Scientist: Which surface of the target does this nanobody cover?

Colleague: The target is a winged helix-turn-helix DNA-binding protein from Halobacteria, or one domain of it. The nanobody covers its strands and the turn between them, reaching onto neighbouring helices and a loop. All structures and outcomes here are computed predictions, not laboratory measurements.

Scientist: The target sequence is: MRRSGSWQSVWDDRILEWIRENDGHGTPKKLKDSGLIRVSRAHISRRCQKLAENGLLKPVGNGAYIITEEGKAYLDEEYDAERKVYIEESTGSGENHATESTNNA

The starting nanobody is: QLQLVESGGGLVQAGGSLRLSCTASGSTDAEGWFRQGPGKEREFVASIIVRDGSTYYADSVKGRFTISRDNAKNTLYLQMNSLKSEDTAVYYCAALPDGSSGPSKMHWGKGTRVTVSS

Numbering runs sequentially along each chain, with no antibody scheme. What does the binder mutation M106N do?

Colleague: Binder M106 rests against target V60 and G61. With asparagine, predicted affinity falls sharply, and the starting design remains the current lead. The candidate has no reliable placement on the target, probably because a polar amide suits this nonpolar patch poorly.

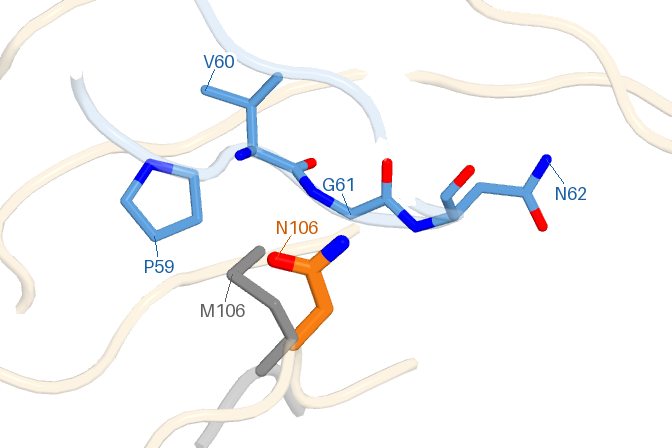
M106N overlaid on the earlier pose near target V60 and G61, with the old side chain gray, the new one orange and target residues blue. In every panel, a dashed line is a polar contact in that particular model; the text counts only contacts that most of the models share.

Scientist: What about G102N?

Colleague: Binder G102 only grazes target P59. Predicted affinity rises a great deal, making this the current lead. N102 still just brushes P59, but neighbouring binder S101 gains contact with target A52. Replacing flexible glycine may settle the loop into a useful shape.

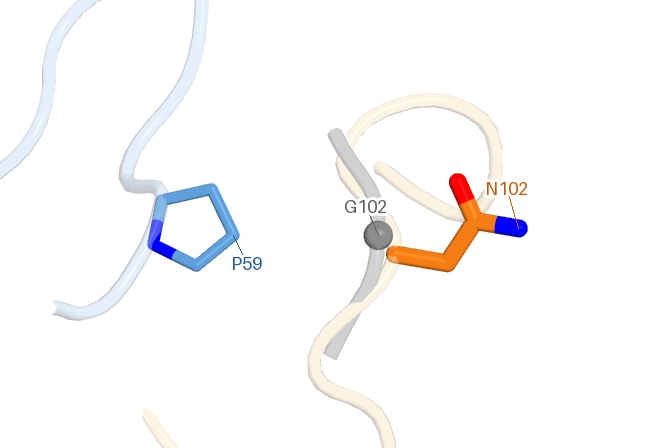
G102N beside target P59.

Scientist: With N102 in place, how does D29M fare?

Colleague: Binder D29 lies against target K58 and forms a salt bridge with it. The mutation brings a large fall in predicted affinity, so aspartate stays. No dependable complex emerges, plausibly because neutral methionine cannot pair with the lysine's positive charge.

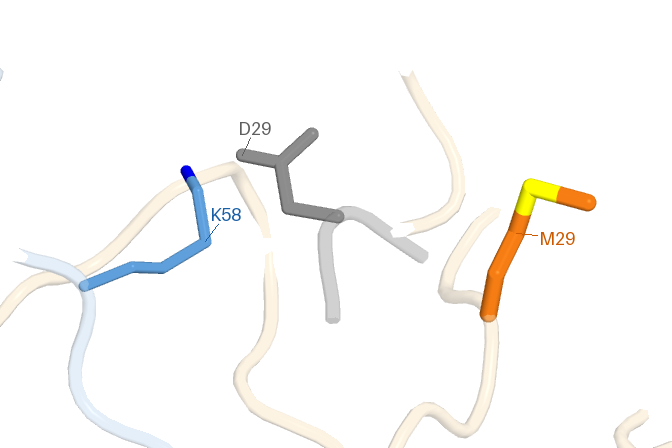
D29M overlaid on the earlier pose beside target K58.

Scientist: And S101R?

Colleague: Binder S101 touches A52 on a target helix. Predicted affinity falls steeply, and the current lead keeps serine. Arginine meets target A52 and E53 and hydrogen bonds to the E53 backbone, while binder I49 gains contact with target K58. These added contacts don't explain the loss.

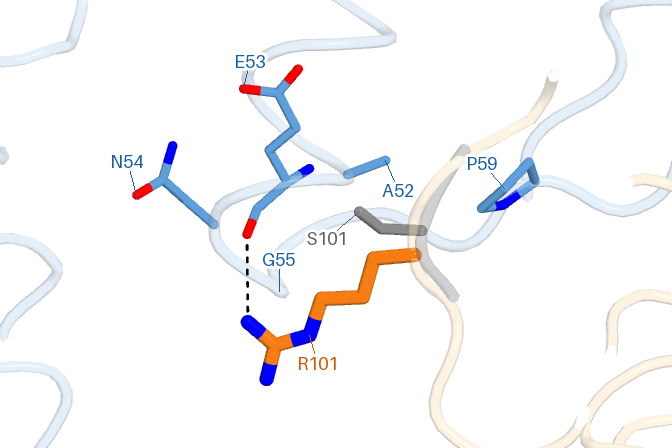
S101R near target A52, E53 and P59.

Scientist: What happens with P103N, in the same loop?

Colleague: Binder P103 sits against target Q49 and P59. This candidate is set aside, as predicted affinity falls a long way. Its position on the target is uncertain. Proline's ring may supply both a nonpolar surface and a backbone restraint that asparagine lacks.

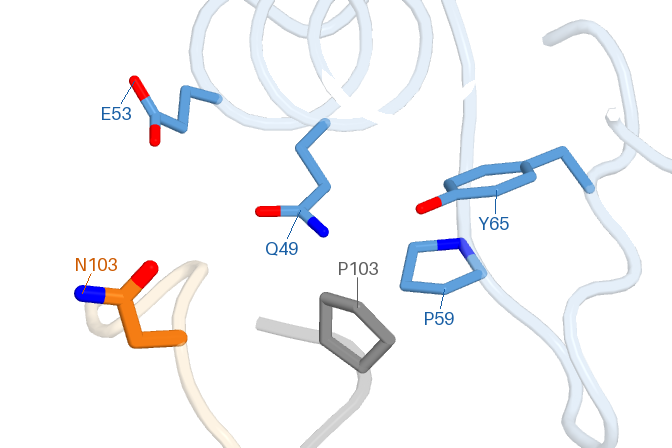
P103N overlaid on the earlier pose near target Q49, E53, P59 and Y65.

Scientist: How about Y56K?

Colleague: Binder Y56 contacts target G24 and I66 and hydrogen bonds to the backbone of target I67. Lysine makes predicted affinity fall heavily, so tyrosine is retained. There is no trustworthy bound arrangement. A flexible, charged chain probably cannot replace a flat ring that also positions a hydroxyl.

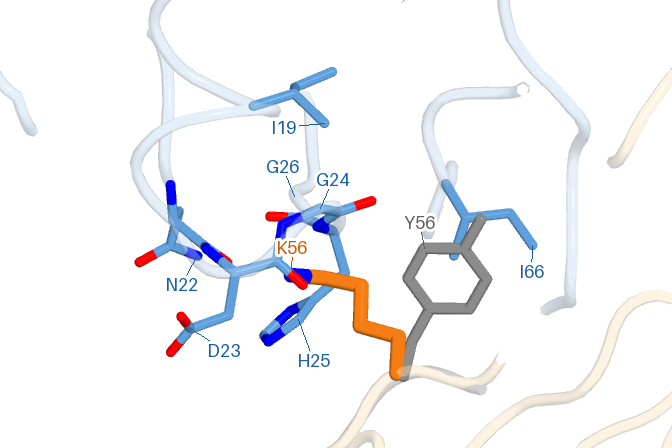
Y56K overlaid on the earlier pose near target D23, G24, H25 and I66.

Scientist: What does S54G do?

Colleague: Binder S54 makes only glancing contact with target E69. Predicted affinity falls, and the current lead is unchanged. Glycine has no persistent contact with the target, and its extra backbone freedom may loosen this loop.

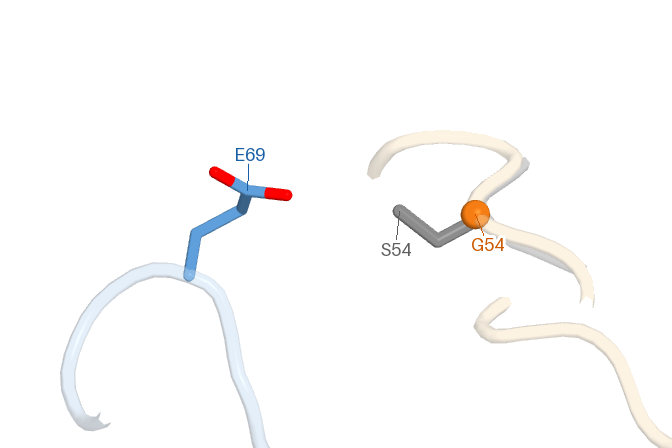
S54G beside target E69.

Scientist: And the candidate with A94Y?

Colleague: Binder A94 scarcely reaches target V60. There is a large fall in predicted affinity, so alanine stays. The complex cannot be placed with confidence. Tyrosine may be too bulky here, crowding either the interface or the nanobody's own side chains.

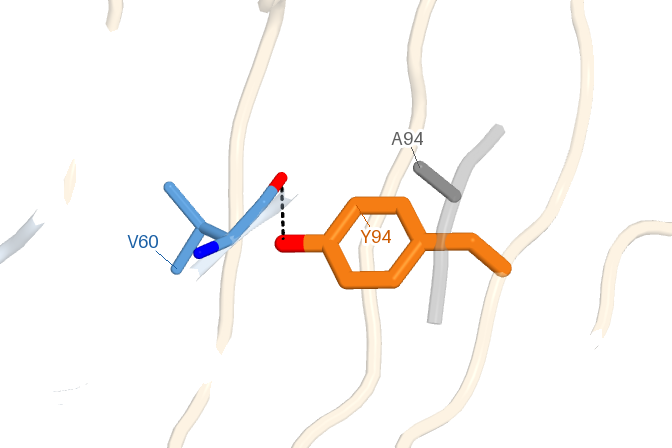
A94Y beside target V60.

Scientist: Returning to position 103, what about P103S?

Colleague: The binder's proline contacts target Q49 and P59. With serine, predicted affinity falls, and proline is kept. S103 retains P59 but loses Q49, and binder S101 loses target A52. As with asparagine, this suggests that the ring helps both packing and loop shape.

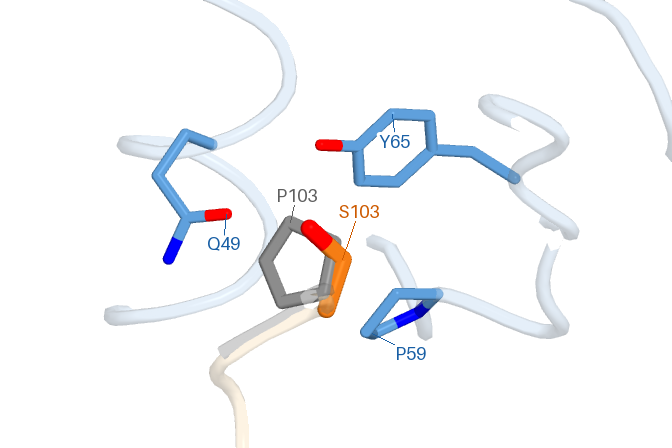
P103S near target Q49, P59 and Y65.

Scientist: How does D98E compare?

Colleague: Binder D98 has no lasting contact with the target. Predicted affinity rises, so the current lead becomes G102N/D98E. Glutamate keeps the charge and adds one carbon, but makes no consistent target contact either. The contacts leave this gain unexplained.

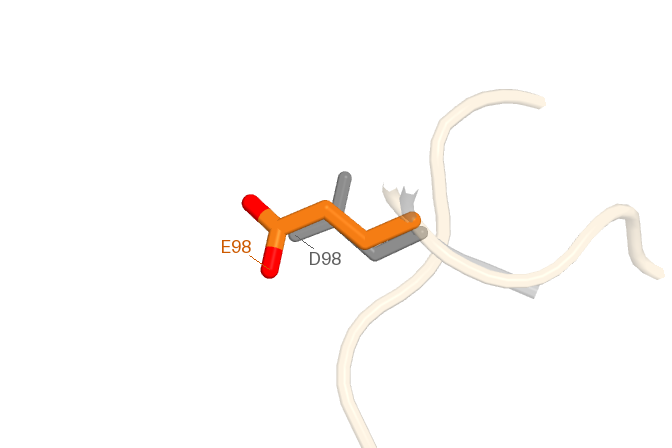
D98E, with no target residue close enough to be drawn.

Scientist: What comes of I49W on that background?

Colleague: Binder I49 nestles against target I66 and T68. Predicted affinity falls far below that of the current lead, which keeps isoleucine. No convincing docked arrangement appears, perhaps because tryptophan's broad rings cannot fit against the target strand.

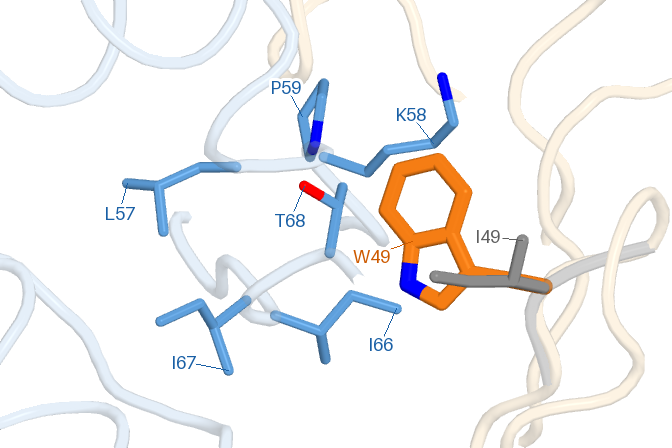
I49W overlaid on the earlier pose near target K58, I66 and T68.

Scientist: And S54P?

Colleague: Binder S54 lightly brushes target E69. Predicted affinity holds about level, and serine stays. Proline brushes E69 too, and binder D52 no longer sits near that like charge, with no clear net benefit. Given the glycine result, this position may tolerate restraint better than flexibility.

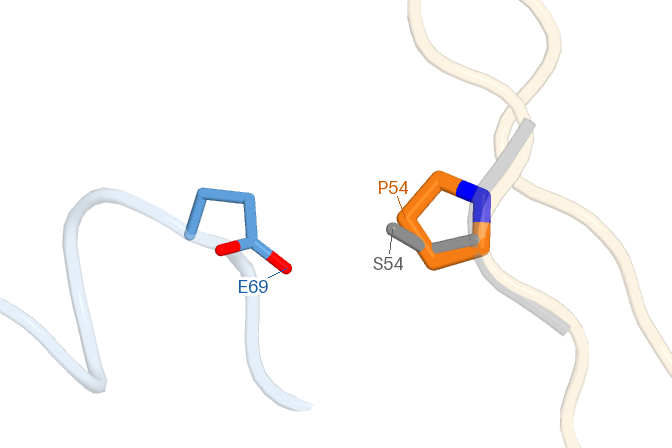
S54P beside target E69.

Scientist: What does S101R do now that the binder carries E98?

Colleague: Binder S101 still rests on target A52. Once again predicted affinity falls sharply, and the mutation is dropped. This time no reliable pose is found. Both results suggest that a long, positively charged side chain is hard to accommodate here.

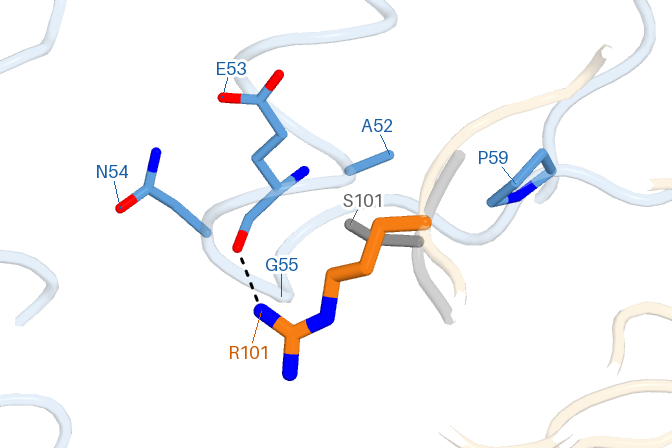
S101R near target A52, E53 and P59.

Scientist: How does M106V fare?

Colleague: Binder M106 covers target V60 and G61. Valine brings a rise in predicted affinity and joins the current lead. It covers the same pair, while binder S47 shifts from target V60 to I66 and binder F44 loses contact with V60. A compact, branched side chain may fit this nonpolar patch with less freedom to lose than methionine.

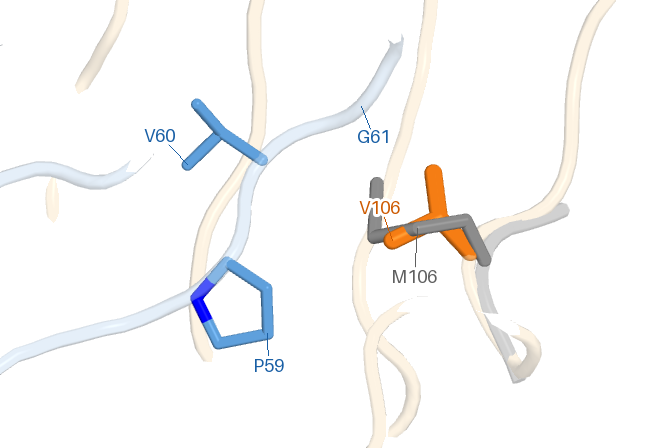
M106V against target P59, V60 and G61.

Scientist: From there, what about V106H?

Colleague: Binder V106 lies over target V60 and G61. The fall in predicted affinity is large, so valine remains. Histidine touches target P59, V60 and G61 and hydrogen bonds to the backbones of P59 and G61. Binder F44 and S47 regain V60, but S47 loses target I66 and binder I49 loses target K58. Those hydrogen bonds may not repay the cost of burying a larger, polar ring.

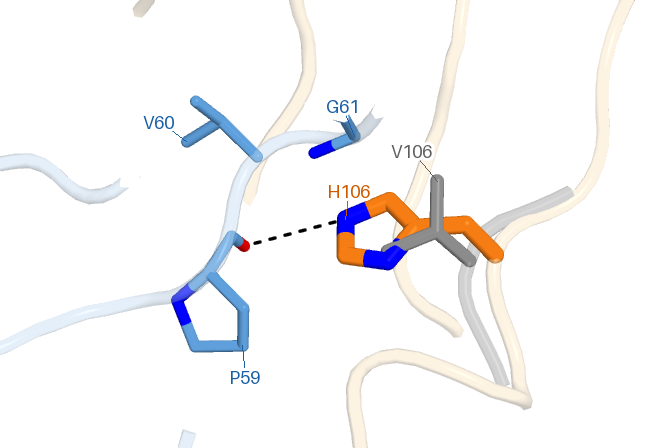
V106H against target P59, V60 and G61.

Scientist: And V106I?

Colleague: The comparison is again with valine on target V60 and G61. Predicted affinity is essentially unchanged, and the current lead stands. Isoleucine contacts the same pair, while binder S47 moves from target I66 back to V60. The patch seems to accept either branched, nonpolar side chain.

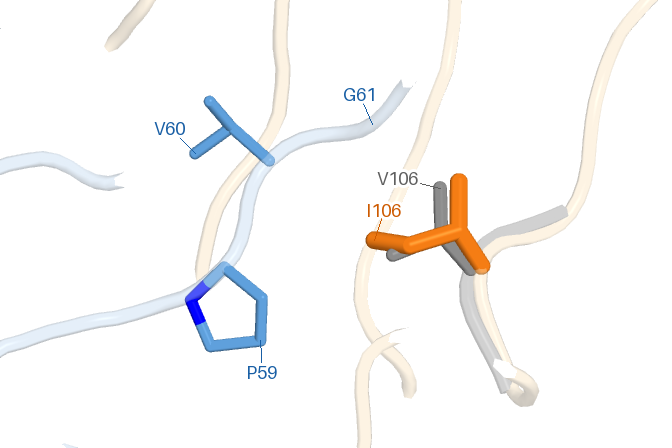
V106I against target P59, V60 and G61.

Scientist: Which candidate is best overall?

Colleague: The one carrying G102N/D98E/M106V, with a confidently modelled interface and predicted affinity far above the start. Its sequence is: QLQLVESGGGLVQAGGSLRLSCTASGSTDAEGWFRQGPGKEREFVASIIVRDGSTYYADSVKGRFTISRDNAKNTLYLQMNSLKSEDTAVYYCAALPEGSSNPSKVHWGKGTRVTVSS

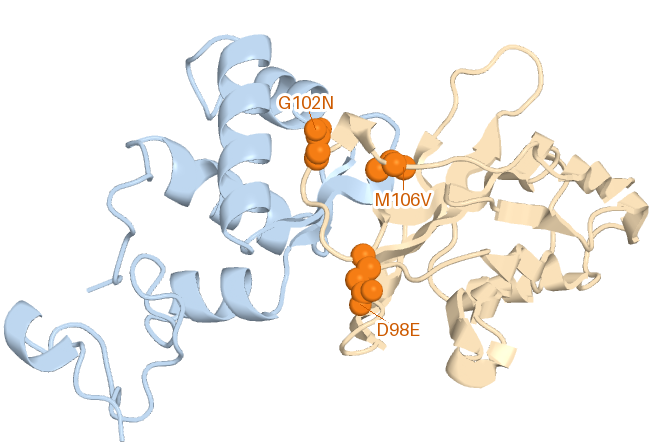
The whole final complex, with the target pale blue, the binder pale orange and the side chains of G102N/D98E/M106V as orange spheres.

Scientist: So what does this target want from a binder?

Colleague: The predictions favor well-fitted nonpolar cover over its strands. Binder F34, L96, V106 and W108 cover target P59 through N62, while binder I49 and Y56 meet target I66. Among the variants compared, that means valine or isoleucine at binder position 106, isoleucine at 49, and tyrosine, with its hydrogen bond to the target backbone, at 56.

In the binder's long loop, they favor E98, S101, N102 and P103, although E98 and N102 hardly engage the target. Aspartate is preferred to methionine at 29, though its salt bridge is not among the final contacts. Around the edge, binder R51 and K62 form salt bridges with target E70 and D23 respectively, but no candidate tests them. Binder S54 hydrogen bonds to target E69 in the final model.

The predictions argue against polar side chains at binder position 106, large aromatics at 49 or 94, lysine at 56, arginine at 101, glycine at 54, and small polar replacements for proline at 103. Fit appears to matter more than added contacts, since a side chain can gain hydrogen bonds while predicted affinity falls.